Side-chain swaps in a minibinder against a TfoX/Sxy family regulator

The target was a TfoX/Sxy family transcriptional regulator from Pseudomonadota, possibly a single domain of the protein. The site was a surface of strands and loops, rich in aromatic and aliphatic side chains, with polar residues around them. The binder was a 94-residue helical minibinder. All structures and outcomes described here were computed, and none was verified by experiment.

Target sequence: MTQSKRAEALAEHYVDQLASWAHISTRPLFGACGLYRQGHVFAMVWQGALYFKVDDDSRLAYVAAQSHTLGYVSNGEQHALKSYWEVPADVVEDRETLCLWAERAYQIALQGGKH

Starting binder sequence: SEEEEEEEEEEELVARAMREIRRILRGKGAGLEAYAEAYRILRRAYRKVSSQEQRNKLFIFHMKVVDSLREEFPDEPEEVEEIIDSMYEDDEDQ

Folding the sequences together gives this model.
């Protein structure tokens, strides 16, 4: 199974977990999978983890949970998407909380990317 | 080793793709057609590399291009999404 297919499978799991919140479509993104609500990407699945879009305000909760940006380090250089942070494990494990954080990420996506 | 040489070749391929995209998108007046070409270059490079490190580089770079596209054309959402959608074709053989 390729990395892209693994990301799609995990994304479908989160689509199922979030089904009570919204209809979500998924799209592969070069080995990741984007989660979209009404054409706005609000989340990504990459390398086995779920990431939500954040702004300056919502970042505070991710920092408090000791989360990190989507990215990696190569040859001492950091490569990151600063607007996407890993959803903490205790949030991922609680559907009600996950839906609340997803709503926040979607509202942020609406602000930054008018459709 | 052959593995090390292949990774160096893939690193150069990715670096050239990124330079070409930066050239195409450089400066004012880069239009939606330039972004469509950039996406074609990214997809072509992704299909040619097998290294996870180089695929990670392409993914991160692609998302920065998406952000730039959305920022530069906030009043043309339909056209922007068509370009983004054109890049999401099935890659089943990867």
């Amino acid at each position: 199974m390729t990395q892209s297919k693994r990301a799609e499978a995990l994304a479908e799991h989160y689509v199922d977990q979030l089904a009570s919140w919204a209809h979500i479509s998924t799209r592969p993104l070069f080995g990741a999978c984007g989660l979209y609500r009404q054409g706005h990407v609000f989340a990504m699945v990459w390398q086995g983890a779920l990431y939500f879009k954040v702004d300056d305000d919502s970042r505070l909760a991710y920092v408090a949970a000791q989360s990190h940006t989507l990215g990696y380090v190569s040859n001492g250089e950091q490569h990151a998407l600063k607007s996407y942070w890993e959803v903490p494990a205790d949030v991922v494990e609680d559907r009600e909380t996950l839906c609340l954080w997803a709503e926040r990420a979607y509202q942020i996506a609406l602000q930054g990317g008018k459709h | 080793s052959e593995e090390e040489e292949e990774e160096e070749e893939e690193e150069e391929l990715v670096a050239r793709a990124m330079r070409e995209i930066r050239r195409i998108l450089r400066g004012k007046g880069a239009g939606l057609e330039a972004y469509a070409e950039a996406y074609r270059i990214l997809r072509r490079a992704y299909r040619k590399v097998s290294s996870q490190e180089q695929r990670n580089k392409l993914f991160i770079f692609h998302m920065k291009v998406v952000d730039s596209l959305r920022e530069e054309f906030p009043d043309e959402p339909e056209e922007v999404e068509e370009i983004i959608d054109s890049m999401y074709e099935d890659d089943e053989d990867q």

At the start, binder helix 3 laid F59, I60 and M63 across target M44, W46, Y72 and L81. Helix 2 met the target loop at F30, and helix 4 reached target R27. Each mutant was built on and compared with the working design, meaning the best design up to that point.

The first mutant was N56Q+I60V, in helix 3, where N56 lay against target W46 and Y72, and I60 against target Y72, H79 and L81. The pair was predicted to be tolerated, with no gain, and was not kept. Q56 additionally reached target Q47, V60 lost target H79, and binder E53 lost its hydrogen bond to target S74. Small gains and losses may have cancelled.

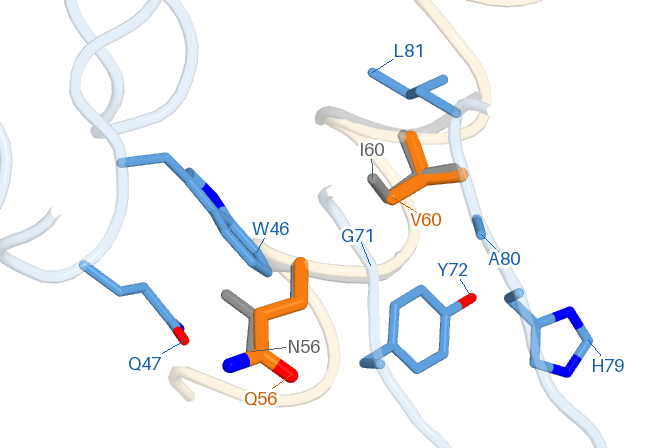
N56Q+I60V near target W46, Q47, Y72, H79 and L81, with old side chains gray, new ones orange and target residues blue. These views use one predicted model apiece and draw its polar contacts as dashes; a bond that most other predictions lack is treated as absent in the text.

Y88E+E92Q changed a helix 4 tyrosine that touched target R27 and L29 and hydrogen-bonded to target Y36, plus a loop residue with no lasting contact. The prediction came out level, and the starting design stayed. E88 and binder E81 both formed salt bridges with R27, perhaps offsetting the missing ring, while Q92 remained unengaged.

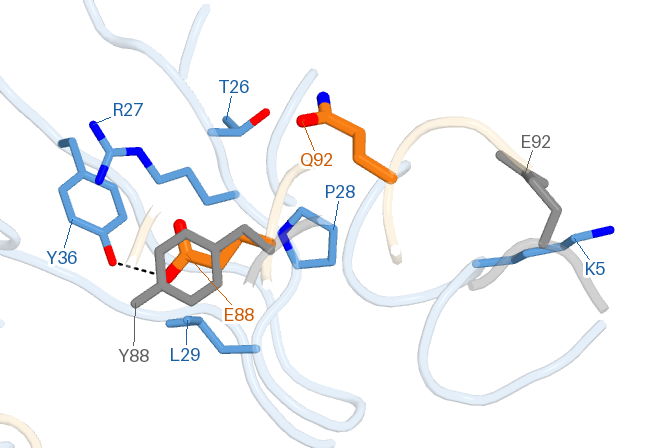
Y88E+E92Q with target R27, P28, L29 and Y36.

In K57F+I60V, both original residues rested on target Y72, and I60 also met target H79 and L81. These swaps were predicted to be neutral and were set aside. F57 made only a backbone hydrogen bond to Y72, V60 again lost H79, and binder R43 picked up target F30. The new ring apparently found no surface to cover.

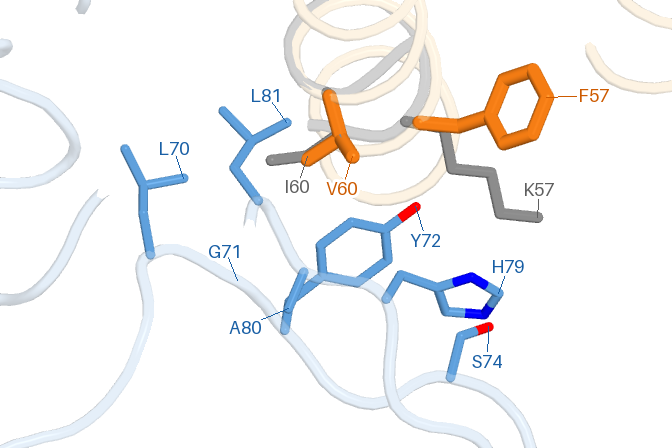
K57F+I60V beside target Y72, H79 and L81.

Y46F+H62F altered two residues flanking target F30. Y46 in helix 2 also hydrogen-bonded to the backbone of target G31, and H62 in helix 3 also touched target L29. The mutant came out even in the prediction and was not adopted. Both phenylalanines preserved the nonpolar contacts, suggesting that the ring at 46 mattered more than its hydrogen bond.

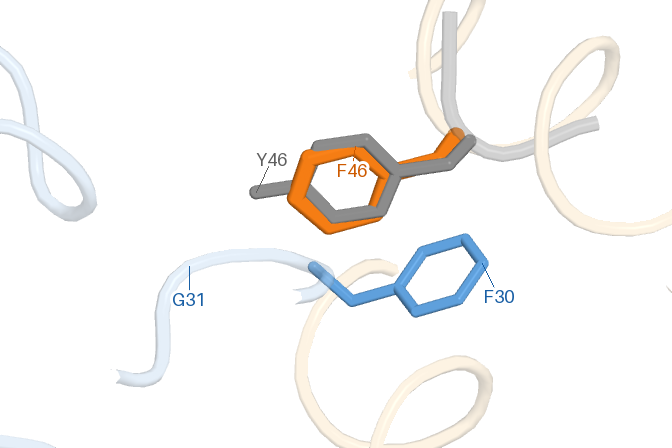
Y46F next to target F30 and G31.

N56V+Q94Y replaced the asparagine lying against target W46 and Y72, along with the terminal residue, which had no steady partner. It was predicted to destabilize the complex and was dropped. The binder could not be placed reliably, so no contacts explained the result. Valine's branched side chain is generally a poor fit for helices and may have contributed.

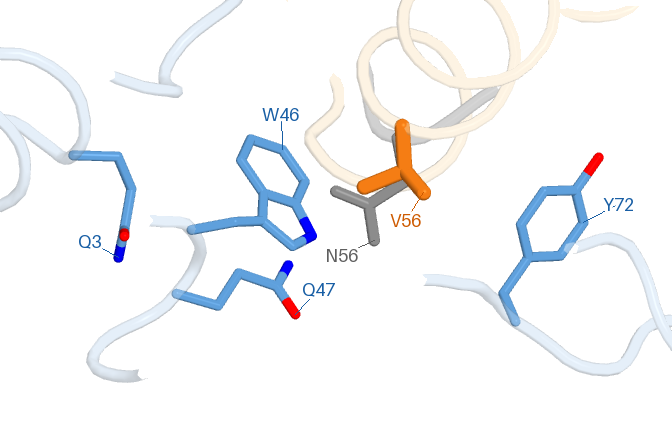
N56V with target Q3, W46, Q47 and Y72.

D67E+E81L involved a helix 3 aspartate with no persistent contact and a helix 4 glutamate that grazed target G39. This mutant came out ahead in the prediction and became the working design. E67 hydrogen-bonded to target S83, and the new leucine settled on target Y36 and G39, although binder Y88 lost its bond to Y36. Longer reach at 67, nonpolar cover for Y36, or both could have helped.

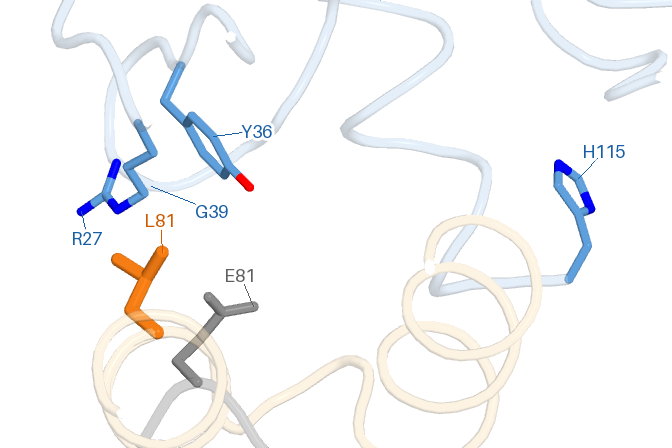
E81L among target R27, Y36 and G39.

Next came M63L+E67K, in helix 3. M63 sat against target M44, L81 and Y84, and E67 bonded to target S83. The combination was predicted to be damaging and was discarded. L63 missed Y84 and K67 held no contact, though binder D85 gained packing against target R27. Leucine may have lacked methionine's flexible reach, but the charge reversal could equally have been responsible.

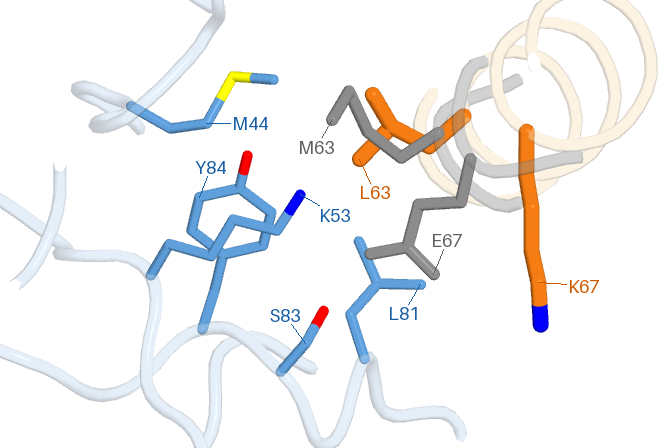
M63L+E67K facing target M44, L81, S83 and Y84.

In helix 4, D85E+M87F changed the salt-bridge partner of target R27 and a methionine touching target L29 and F30. The mutant fell behind in the prediction and was not kept. E85 retained the bridge and lay along R27, whereas F87 had no stable contact. The likelier cause was that a rigid ring could not follow methionine's path to the target.

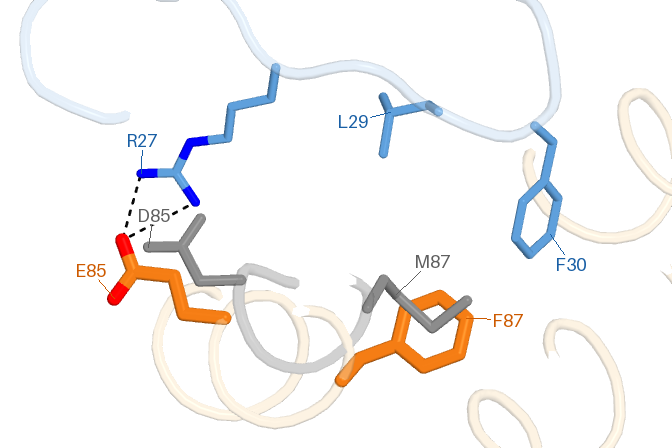
D85E+M87F with target R27, L29 and F30.

E53W+E67N replaced two helix 3 glutamates, hydrogen-bonded to target S74 and S83 respectively. It was predicted to destabilize the complex strongly and was rejected. W53 leaned on S74 without bonding, and N67 found no partner. Binder K57 gained contact with target Y72, while binder P74 lost target G113. Losing two polar contacts and two negative charges together may have been costly.

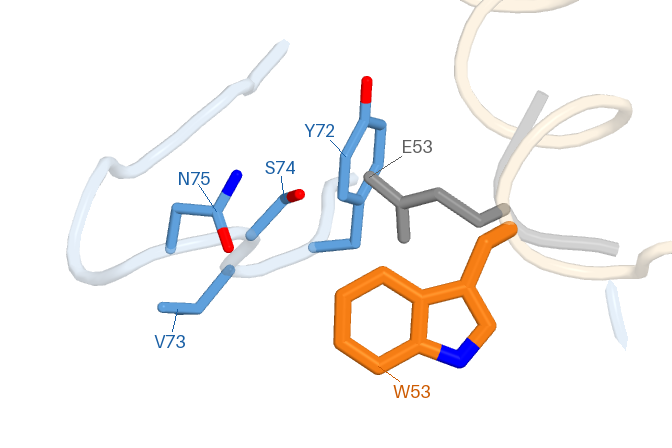
E53W near target Y72, S74 and N75.

N56V+M63W combined swaps at N56, which touched target W46 and Y72 and by now bonded to target Q47, and at M63, which met target M44, L81 and Y84. The prediction put it behind the working design, which stayed. V56 kept the aromatic neighbours but not the hydrogen bond, and W63 traded Y84 for target V41. Either the lost amide or the added bulk could have hurt.

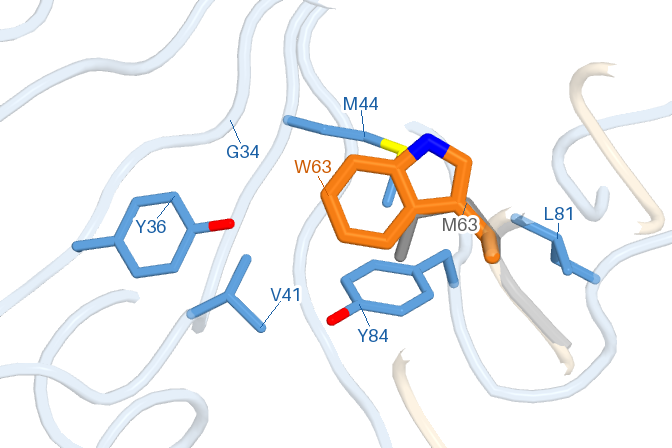
M63W amid target V41, M44, L81 and Y84.

E53K+N56T changed the hydrogen-bond partners of target S74 and Q47. It was predicted to be damaging and was left out. K53 only brushed target Y72, S74 and N75, and T56 kept target W46 and Y72 without bonding to Q47. Binder F59 gained target L29, but binder L42, M63 and P74 lost target F30, Y84 and G113 respectively, suggesting a wider loosening.

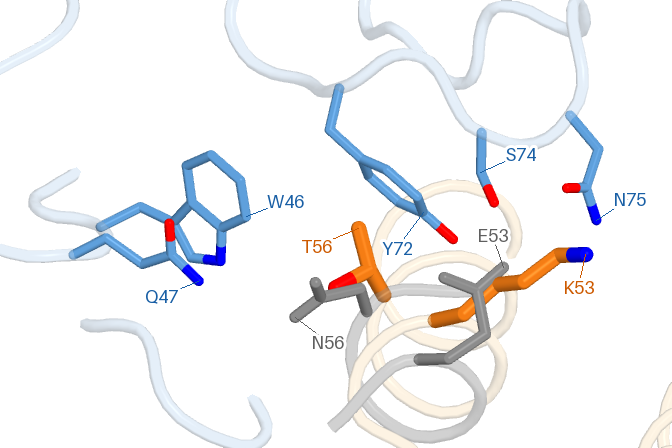
E53K+N56T with target W46, Q47, Y72 and S74.

E71D+Y88D shortened a helix 3 glutamate that skimmed target G112 and G113, and replaced the tyrosine then lying along target R27, P28 and L29 and bonded to the R27 backbone. The predicted outcome was essentially unchanged, and neither swap was retained. D71 still skimmed G112, while D88 made no lasting contact. Despite its extensive contacts, Y88 seemed to contribute little.

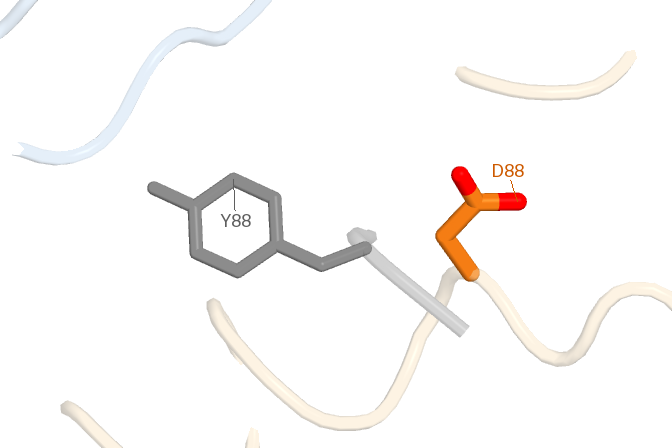
Y88D, with the old binder laid onto the new pose and no target residue near enough to draw.

I60F+V66Y placed two aromatics in helix 3, where I60 now touched only target Y72 and V66 had no steady partner. The pair was predicted to stabilize the complex greatly and was carried forward. F60 nestled among target W46, L70, G71, Y72, H79, A80 and L81, and Y66 reached target V41. Binder F59 gained target L81 and binder P77 gained target H40, while the bonds to target Q47 and S83 and the contact of binder M63 with target Y84 disappeared. F60 probably filled a pocket that isoleucine and valine left partly empty, though its share could not be separated from that of Y66.

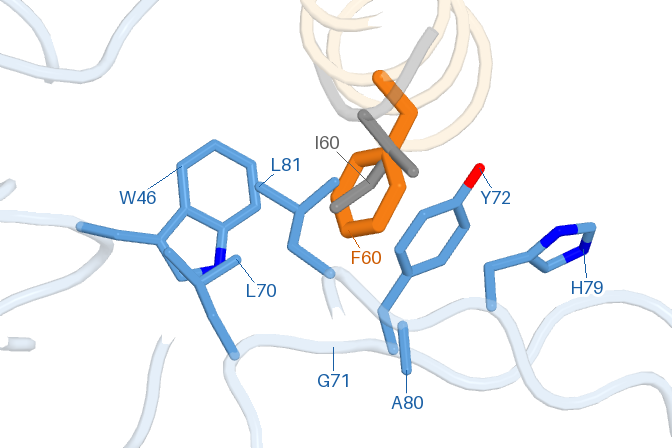
I60F surrounded by target W46, L70, Y72, H79 and L81.

E53D+R55Y altered the start of helix 3, where E53 bonded to target S74 and R55 lightly touched target F30. It came out far behind in the prediction and was dropped. D53 kept the bond and Y55 had no stable contact, but binder Y39 and L42 lost F30, and binder Y46 lost its bond to target G31. One or both swaps may have disturbed the seating of helix 2.

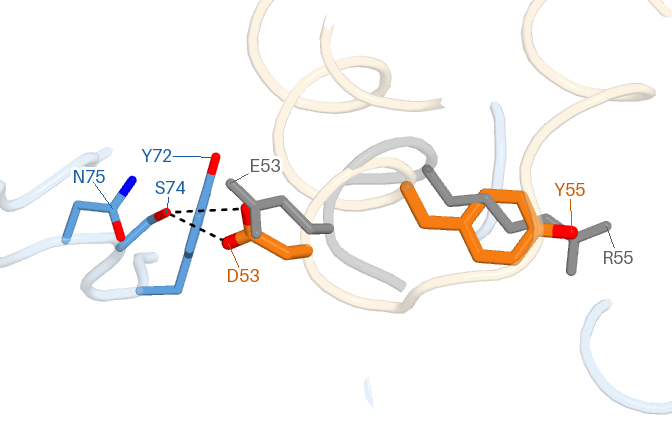
E53D+R55Y with target Y72, S74 and N75.

In helix 2, R43L+Y46F replaced an arginine that grazed target F30 and the tyrosine that touched F30 and bonded to target G31. Predicted to be advantageous, it became the working design. L43 rested on F30, and F46 covered F30 and G31. Binder N56 regained its bond to target Q47, and binder Y88 touched target P28. Because Y46F had been neutral in an earlier pairing, nonpolar cover from L43 was the likelier source of the gain.

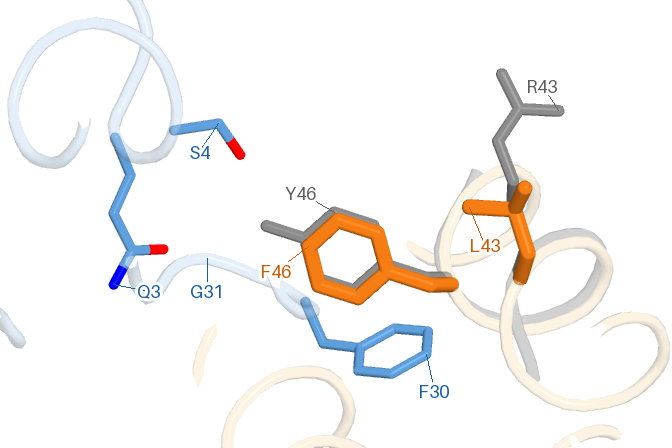
R43L+Y46F around target F30 and G31.

R70F+F73Y changed a helix 3 arginine hydrogen-bonded to target H40 and a loop residue with no regular contact. It was predicted to be tolerated without benefit and was not kept. F70 lay against target H40, G112 and G113, Y73 stayed unengaged, and binder F60 lost target G71. The ring's packing seemed a roughly even trade for the hydrogen bond.

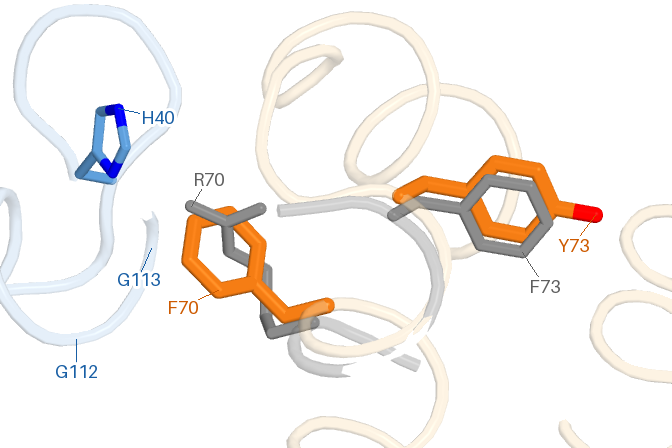
R70F+F73Y near target H40, G112 and G113.

E53D+H62Y shortened the partner of target S74 and enlarged the histidine beside target L29 and F30. The swaps were predicted to destabilize the complex and were discarded. Both positions kept their partners, so their own contacts did not explain the result. Elsewhere, binder F59 gained L29, while binder Y39, F46 and N56 lost their links to target F30, G31 and Q47 respectively.

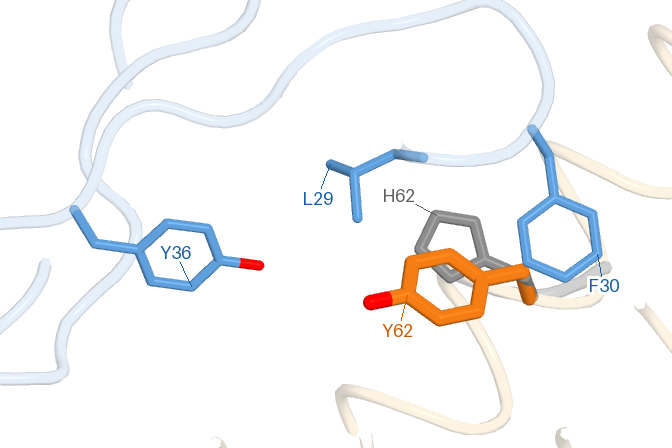
H62Y beside target L29, F30 and Y36.

F46V+F59Y changed the ring covering target F30 and G31 and the ring set among target A32, M44, W46, L70 and L81. This was predicted to be severely damaging, and the working design stood. The binder shifted, V46 lost contact, and Y59 lay against target Q3, F30, G31 and W46. Binder H62 gained a bond to the target L29 backbone, while binder N56 and P77 lost target Q47 and H40. A hydroxyl probably suited the nonpolar pocket poorly, and valine may have been too small to reach F30.

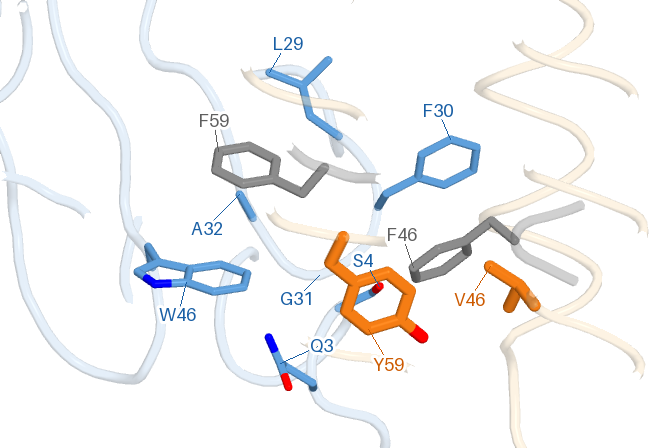
F46V+F59Y with target Q3, F30, G31, A32 and W46.

The best design overall carried R43L+Y46F+I60F+V66Y+D67E+E81L and came out far ahead of the start in the prediction, with a confidently modelled interface.

Final binder sequence: SEEEEEEEEEEELVARAMREIRRILRGKGAGLEAYAEAYRILLRAFRKVSSQEQRNKLFFFHMKVYESLREEFPDEPEEVLEIIDSMYEDDEDQ

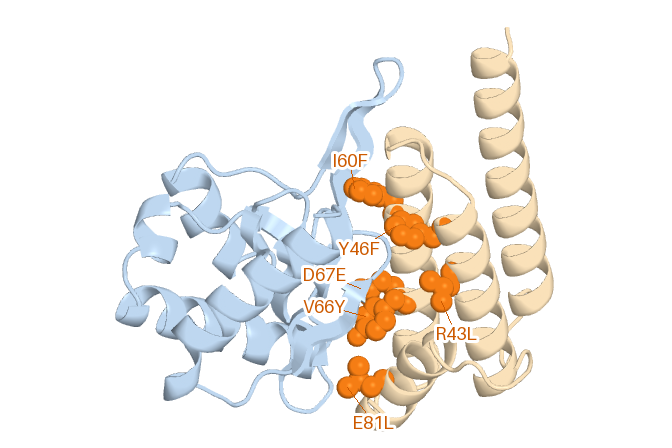
The final complex, with the target pale blue, the binder pale orange and the side chains that differ from the start as orange spheres.

The predictions favored a nonpolar core on binder helix 3, with phenylalanines at 59 and 60 and methionine at 63 covering the target surface around M44, W46, Y72 and L81. They also favored enclosing target F30 with binder Y39, L42, L43, F46, H62 and M87. At the edges, binder Y66 over target V41 and binder L81 over target Y36 each arrived as part of a favorable pair. The preferred polar rim had binder E53 at target S74, an amide at binder 56 near target Q47, and binder D85 at target R27. Binder positions 70 and 88 were more permissive.

The swaps to avoid, all seen only in pairs, were valine or threonine at binder 56, leucine or tryptophan at 63, lysine or asparagine at 67, valine at 46, tyrosine at 55, 59 or 62, and phenylalanine at 87. Every mutant that replaced binder E53 also came out behind in the prediction, even when aspartate preserved the hydrogen bond.